Nanobody substitutions against a ribonuclease inhibitor

The target was the ribonuclease inhibitor from Dyadobacter chenwenxiniae.

Target sequence: MKIQLTIQGSSIRGISSFYDEINRVFMADEEWQIADSLDALDDLLYGGFGAARGATELEINWADVEFSRTALGYEETKRYYLGKLKPGSPFNKAFFLEKLKALNNGNGKTYFDLVMEIFSSHANITILTNQR

Starting nanobody, numbered sequentially rather than by an antibody scheme: QVQLQESGGGLVQAGGSLRLSCAASERRIFRRTVGWFRQAPGREREFLAQITGFEQSAYYAESVKDRTTISRDNAKNTVYLEMNNLNADDTGIYFCAAMSAGRPLTTGTVKYWGQGTQVTVSS

Modelled complex:
Amino acid sequence: MKIQLTIQGSSIRGISSFYDEINRVFMADEEWQIADSLDALDDLLYGGFGAARGATELEINWADVEFSRTALGYEETKRYYLGKLKPGSPFNKAFFLEKLKALNNGNGKTYFDLVMEIFSSHANITILTNQR
Amino acid sequence: QVQLQESGGGLVQAGGSLRLSCAASERRIFRRTVGWFRQAPGREREFLAQITGFEQSAYYAESVKDRTTISRDNAKNTVYLEMNNLNADDTGIYFCAAMSAGRPLTTGTVKYWGQGTQVTVSS
């Protein structure tokens, strides 16, 4: 069954509000929310729960996508990597140091790019942007 | 169909270390959360460790966290488990597992199991 969803890109001002919007769109009928993580996003898109459940095709309209791209751009991505590198964090610091270095050299991907890669890696998902 | 393959098992002396590898046959399997379980004779499979794909967040069972390390090499599509200071209670079959989408705050559901590799700890 084809399922159609809309992400309100103008509501996304950073990573936290991105996951607020994802949870609003995908998890409205669930008693729980996904975590603010790329791994949780990837797991959601396999369609085992939430609004993606049972979808053979998933069409996502990303309204105002350029606003979201800016909000999840270089500065938000830098903050994301720095957060993973804080003392005492459970994350692989060598991995995130490499990512931060690539970002600073202009060779890294923004958080928006990482999100889009996750969506594009699911063959049954189509992202529609109504931007020029 | 074999989608995860363990290696590195065998006979180990008490007090020694093990280093297991789990190779995924496909990138779509590897990018999931990958973990390790073990099964001692007559017992149920016991969770040991897992590591997430994108953020490489490691999580360990309390009983082994002080001597266990899980790591991931994305270039080789391989996850490693190292465990030190082995004793006889560590004898069993060690399974690699790729966990599917589940609730992020709960234990995930395993979608793919490896065939298992025997580890035997001798005195």

All structures and binding changes described here were computed, and none was observed experimentally.

The first step combined A58L in CDR2 with G102R in CDR3. Predicted affinity for this variant went up, and it became the working design. Binder A58 had only grazed target P90, whereas L58 made a backbone-to-backbone hydrogen bond with it. R102 lay against target W32, which the glycine had scarcely reached, and binder R103 lost its contact with that ring. Binder E55 also gained a hydrogen bond to the backbone of target L38 and lost contact with target F96. Either substitution could have supplied the gain.

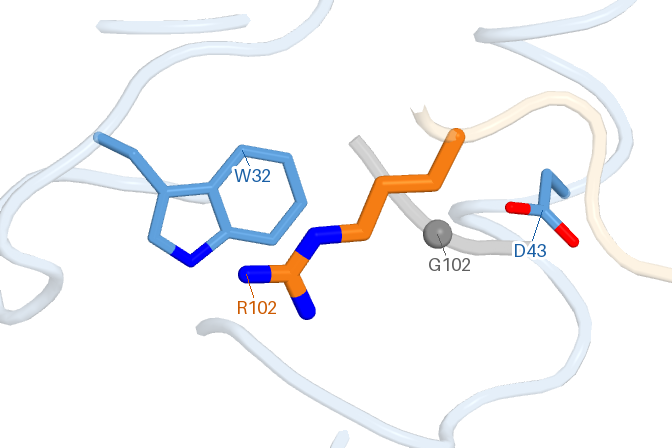
G102R beside target W32 and D43, with the old binder laid onto the new pose, the old side chain gray, the new one orange and target residues blue. Each close-up shows one of several predicted models, with close polar atoms joined by dashes; the text goes by what most predictions agree on, which may be fewer bonds.

Step 2 tried R28K in CDR1. The binder with R28K roughly matched the working design in predicted binding and was not kept. R28 had made a backbone hydrogen bond to target Y46, while lysine only brushed that residue, suggesting that the bond contributed little.

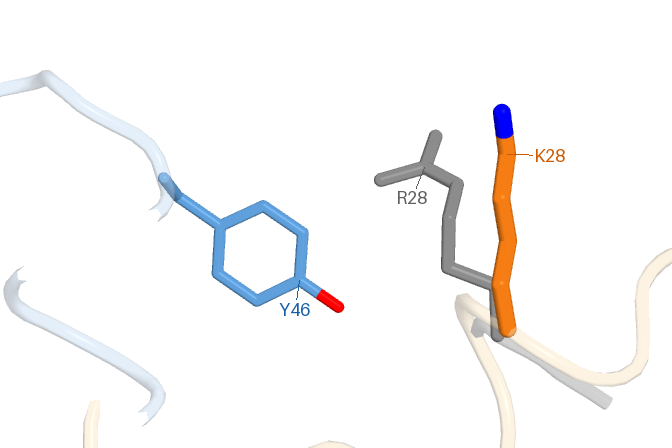
R28K beside target Y46.

Step 3 made Q56I in CDR2. As a result, predicted affinity decreased sharply, and Q56 stayed. The glutamine had hydrogen-bonded to target N92 through both backbone and side chain while resting against target N92 and F95. Isoleucine has no polar group for the side-chain bond, a plausible cause, but the variant could not be placed reliably enough to inspect its contacts.

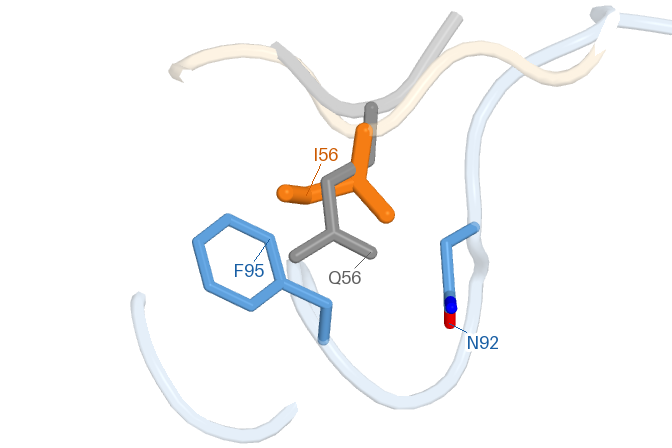
Q56I with target N92 and F95.

Step 4 paired G53Y with S57R in CDR2. Predicted affinity for the pair went up greatly, and both were carried forward. Y53 simply retained the glycine's backbone hydrogen bond to target D39. S57 had touched target F91, and the longer arginine lay against both P90 and F91, while binder E55 lost its bond to target L38. Wider coverage of those nonpolar rings may have helped, although the two substitutions were not separated.

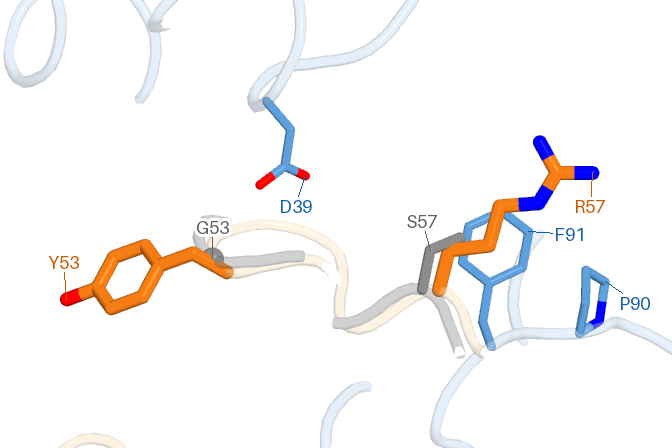
S57R and G53Y with target D39, P90 and F91.

Step 5 introduced P104R in CDR3. This binder was predicted to perform about as well as the working design, which stayed unchanged. Neither proline nor arginine engaged the target consistently. Elsewhere, binder L58 gained contact with target F91 and binder T52 lost contact with target D39, with no evident net effect.

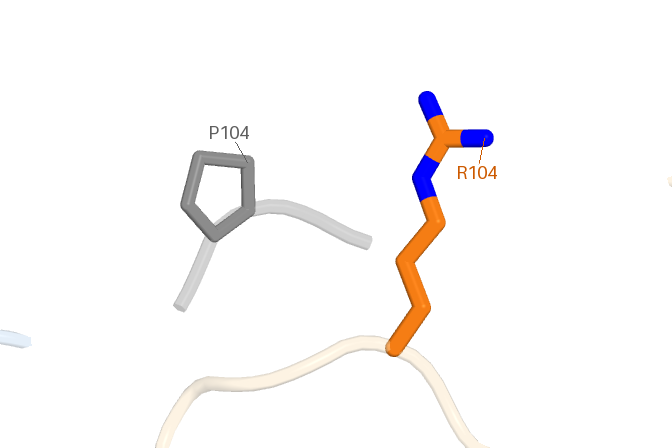
P104R, with the old binder laid onto the new pose and no target residue close enough to draw.

Step 6 brought together R32L in CDR1 with A101V and K111A in CDR3. Computed affinity increased as a result, and all three entered the working design. A101 had rested against target D39, and the larger valine reached target D43 as well. L32 gave up the arginine's faint contacts with target D43 and Y46, and position 111 had no stable contact before or after. Binder R28 settled against target Y46 and binder L58 against target N92, while binder T52 lost its packing with target D39. A closer fit at 101 was one possible explanation, but it was not tested alone.

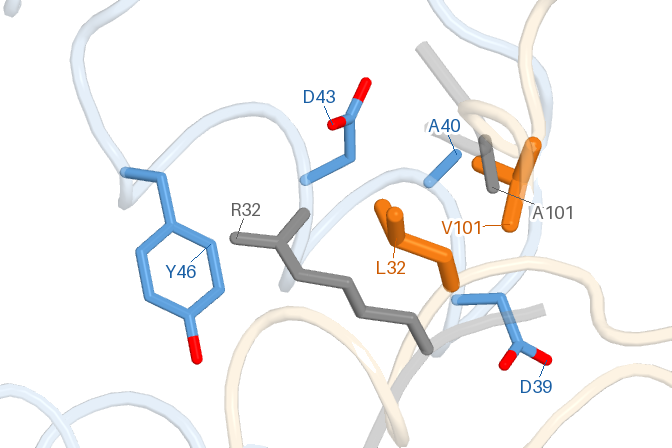
A101V and R32L with target D39, A40, D43 and Y46.

Step 7 combined R28N and R57D. Predicted affinity for the variant went down steeply, and it was discarded. N28 no longer held against target Y46, and D57 kept target F91 but lost P90. Binder E55, L58 and V101 also lost packing with target F91, N92 and D39, respectively. A short, negatively charged aspartate may have suited the nonpolar patch poorly, though this step alone could not assign the loss.

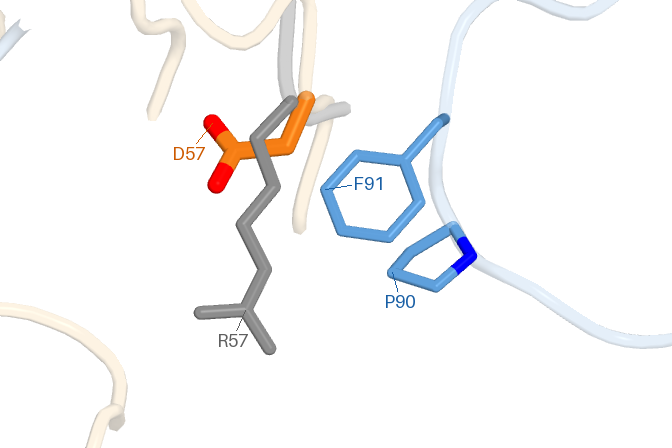
R57D beside target P90 and F91.

Step 8 tested M99G in CDR3. The binder with M99G was predicted to outbind the working design and replaced it. Neither residue made a lasting contact with the target, so the contacts did not explain the gain.

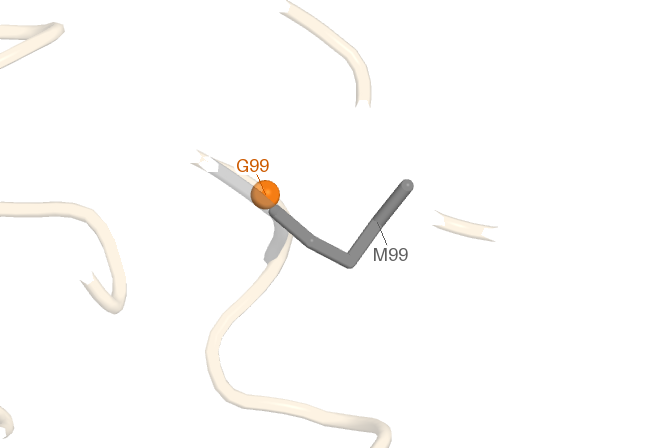
M99G, with no target residue near enough to draw.

Step 9 made R28D, Y53M and R102N. With these substitutions, modelled affinity decreased, and none was kept. By then R102 lay against target W32 and F49 and formed a salt bridge with target D43. Asparagine retained W32, lost F49 and reduced the salt bridge to a hydrogen bond. M53 preserved the backbone bond to target D39, and D28 hydrogen-bonded to target Y46 where arginine had packed. Binder R31 gained hydrogen bonds to target Y46 and H122, and binder T52 packed against target D39 again. Losing arginine's reach and charge at 102 may have outweighed these additions, but the other substitutions could also have contributed.

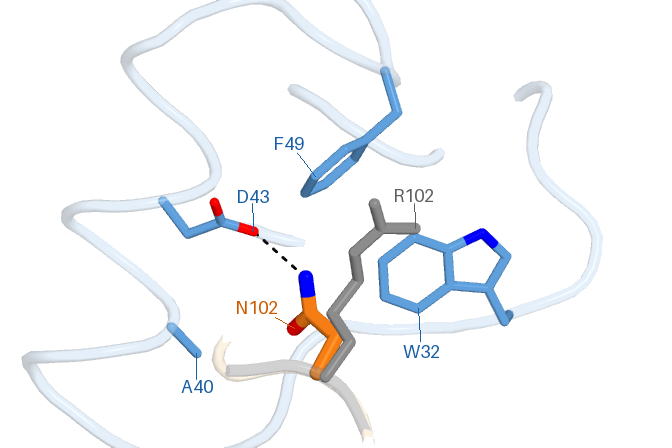
R102N with target W32, A40, D43 and F49.

Step 10 paired F54G with Q56F in CDR2. Predicted affinity for this variant fell far below that of the working design, which was retained. The F54 ring had nestled among target L38, D39, D42 and I118, and glycine left nothing to fill that space. Phenylalanine at 56 could not reproduce the glutamine's side-chain bond to target N92. Both were plausible costs, although no dependable bound structure emerged to confirm them.

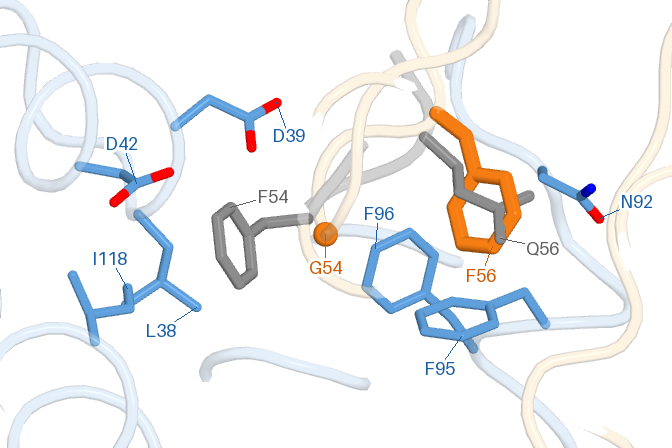
Q56F and F54G with target L38, D39, D42, N92, F95, F96 and I118.

Step 11 tried R57Q. The binder with R57Q came out about level with the working design in the prediction, and R57 stayed. Glutamine covered target P90 and F91 as arginine had, suggesting that reach mattered more here than positive charge.

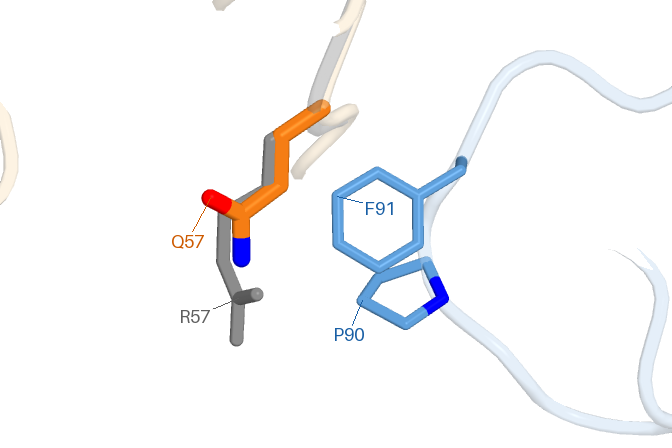
R57Q beside target P90 and F91.

Step 12 tested R28N alone. Predicted affinity held, and the substitution was not adopted. This time asparagine lay against target Y46, like the arginine it replaced. That pointed to R57D, alone or in combination with R28N, as the source of the large loss in step 7.

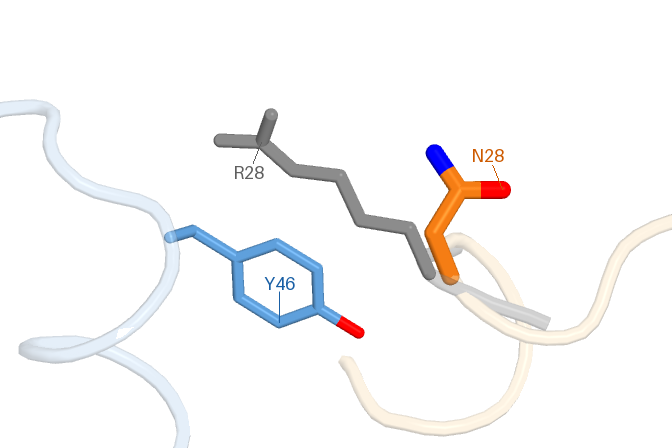
R28N beside target Y46.

Step 13 combined F54Y, E55R and R57I in CDR2. Predicted affinity for the variant went down sharply, and it was set aside. E55 had formed a salt bridge with target K84, hydrogen-bonded to target Y80 and the L38 backbone, and packed against target S37, Y80 and F91. Although it sat near the like-charged target D39, reversing its charge probably sacrificed more than it relieved. The added hydroxyl at 54 and the branched side chain at 57 might also have disturbed packing. The variant's placement was too uncertain to tell these apart.

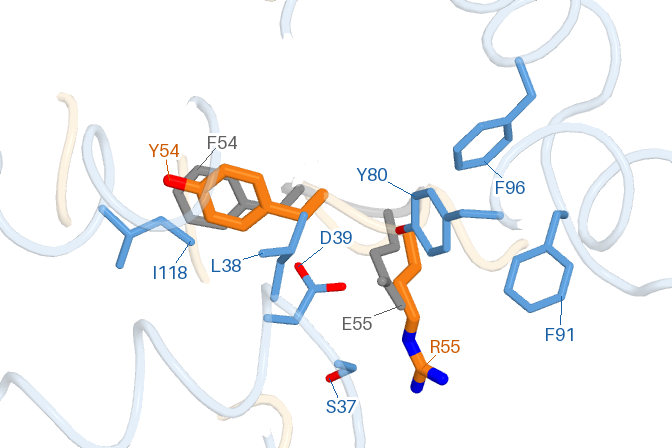
E55R and F54Y with target S37, L38, D39, Y80, F91, F96 and I118.

Step 14 made E55N and Q56R. This binder was predicted to underperform the working design by a wide margin and was dropped. N55 retained the backbone bond to target D39, the hydrogen bond to Y80 and contact with F91. It lost the salt bridge to target K84, the bond to L38 and packing with S37 and Y80. R56 kept its backbone bond to target N92 and contact with F95, but lost the side-chain bond and packing with N92. The surviving backbone bonds apparently could not compensate for the side-chain losses at one or both positions.

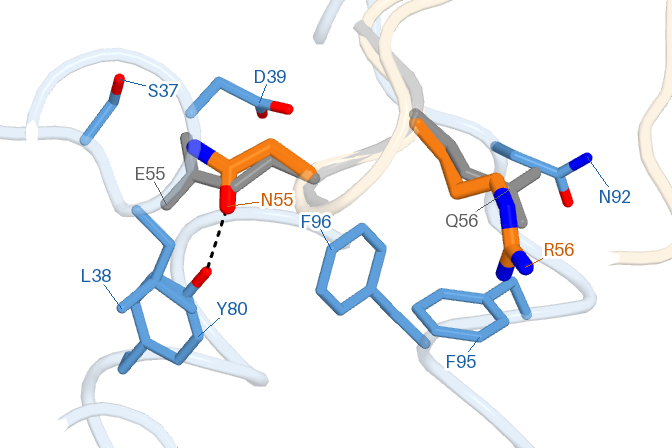
E55N and Q56R with target S37, L38, D39, Y80, N92, F95 and F96.

Step 15 introduced F54W. Computed affinity held roughly steady, so F54 remained. Tryptophan preserved the backbone bond to target D39 and packing with target L38, D39, D42 and I118. It added contact with target E117 and a hydrogen bond to D42. The site seemed to accept a larger aromatic ring, but the extra contacts brought no clear benefit.

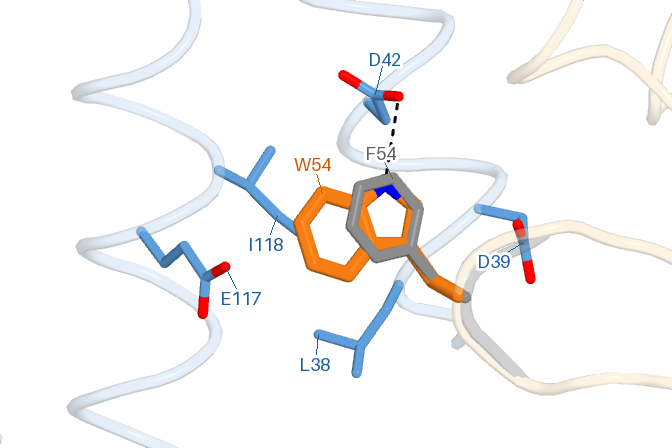
F54W among target L38, D39, D42, E117 and I118.

Step 16 tested R57K. Predicted affinity for the R57K variant stayed about the same, and the working design was unchanged. Lysine spanned target P90 and F91 like arginine and glutamine, consistent with a preference for a long, flexible side chain.

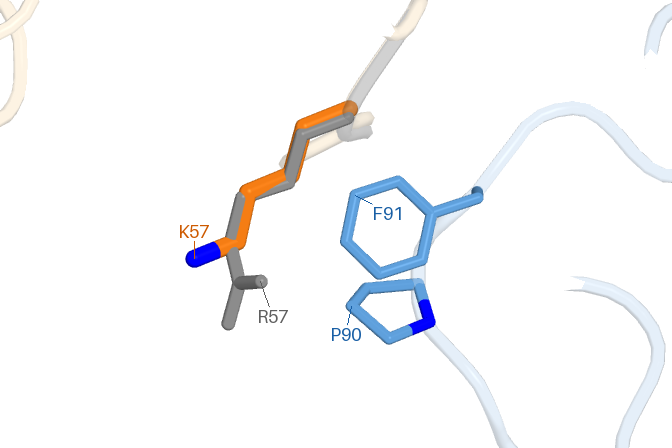
R57K beside target P90 and F91.

The best design overall was the one reached in step 8, carrying R32L, G53Y, S57R, A58L, M99G, A101V, G102R and K111A. It was predicted to bind far better than the starting nanobody, and its interface was modelled with confidence.

Final sequence: QVQLQESGGGLVQAGGSLRLSCAASERRIFRLTVGWFRQAPGREREFLAQITYFEQRLYYAESVKDRTTISRDNAKNTVYLEMNNLNADDTGIYFCAAGSVRRPLTTGTVAYWGQGTQVTVSS

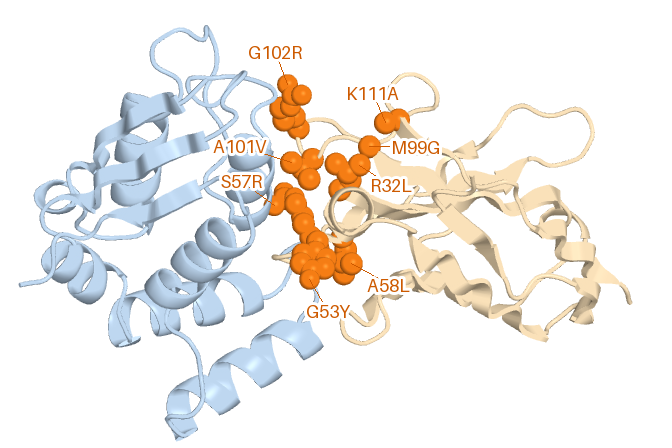
The whole final complex, with the target pale blue, the binder pale orange and side chains that differ from the start shown as orange spheres.

The predictions favored an interface built around CDR2, with the backbone of binder positions 53 to 55 hydrogen-bonded to target D39. They favored phenylalanine or tryptophan at 54 against target L38 and I118, glutamate at 55 for target Y80 and K84, and glutamine at 56 for target N92. At 57, arginine, lysine and glutamine served about equally to cover target P90 and F91, with binder L58 packed alongside.

Around that core, the favored design paired binder R31 and R102 with target D42 and D43. R102 also lay against target W32 and F49, and binder V101 against target D39 and D43. Glycine was favored at 99 for no reason visible in the contacts, whereas the other retained substitutions were supported only in groups. Single substitutions at binder positions 28 and 104 made little difference. The predictions disfavored isoleucine at 56, along with combinations that removed the ring at 54, replaced E55 or Q56, put aspartate at 57 or exchanged R102 for asparagine.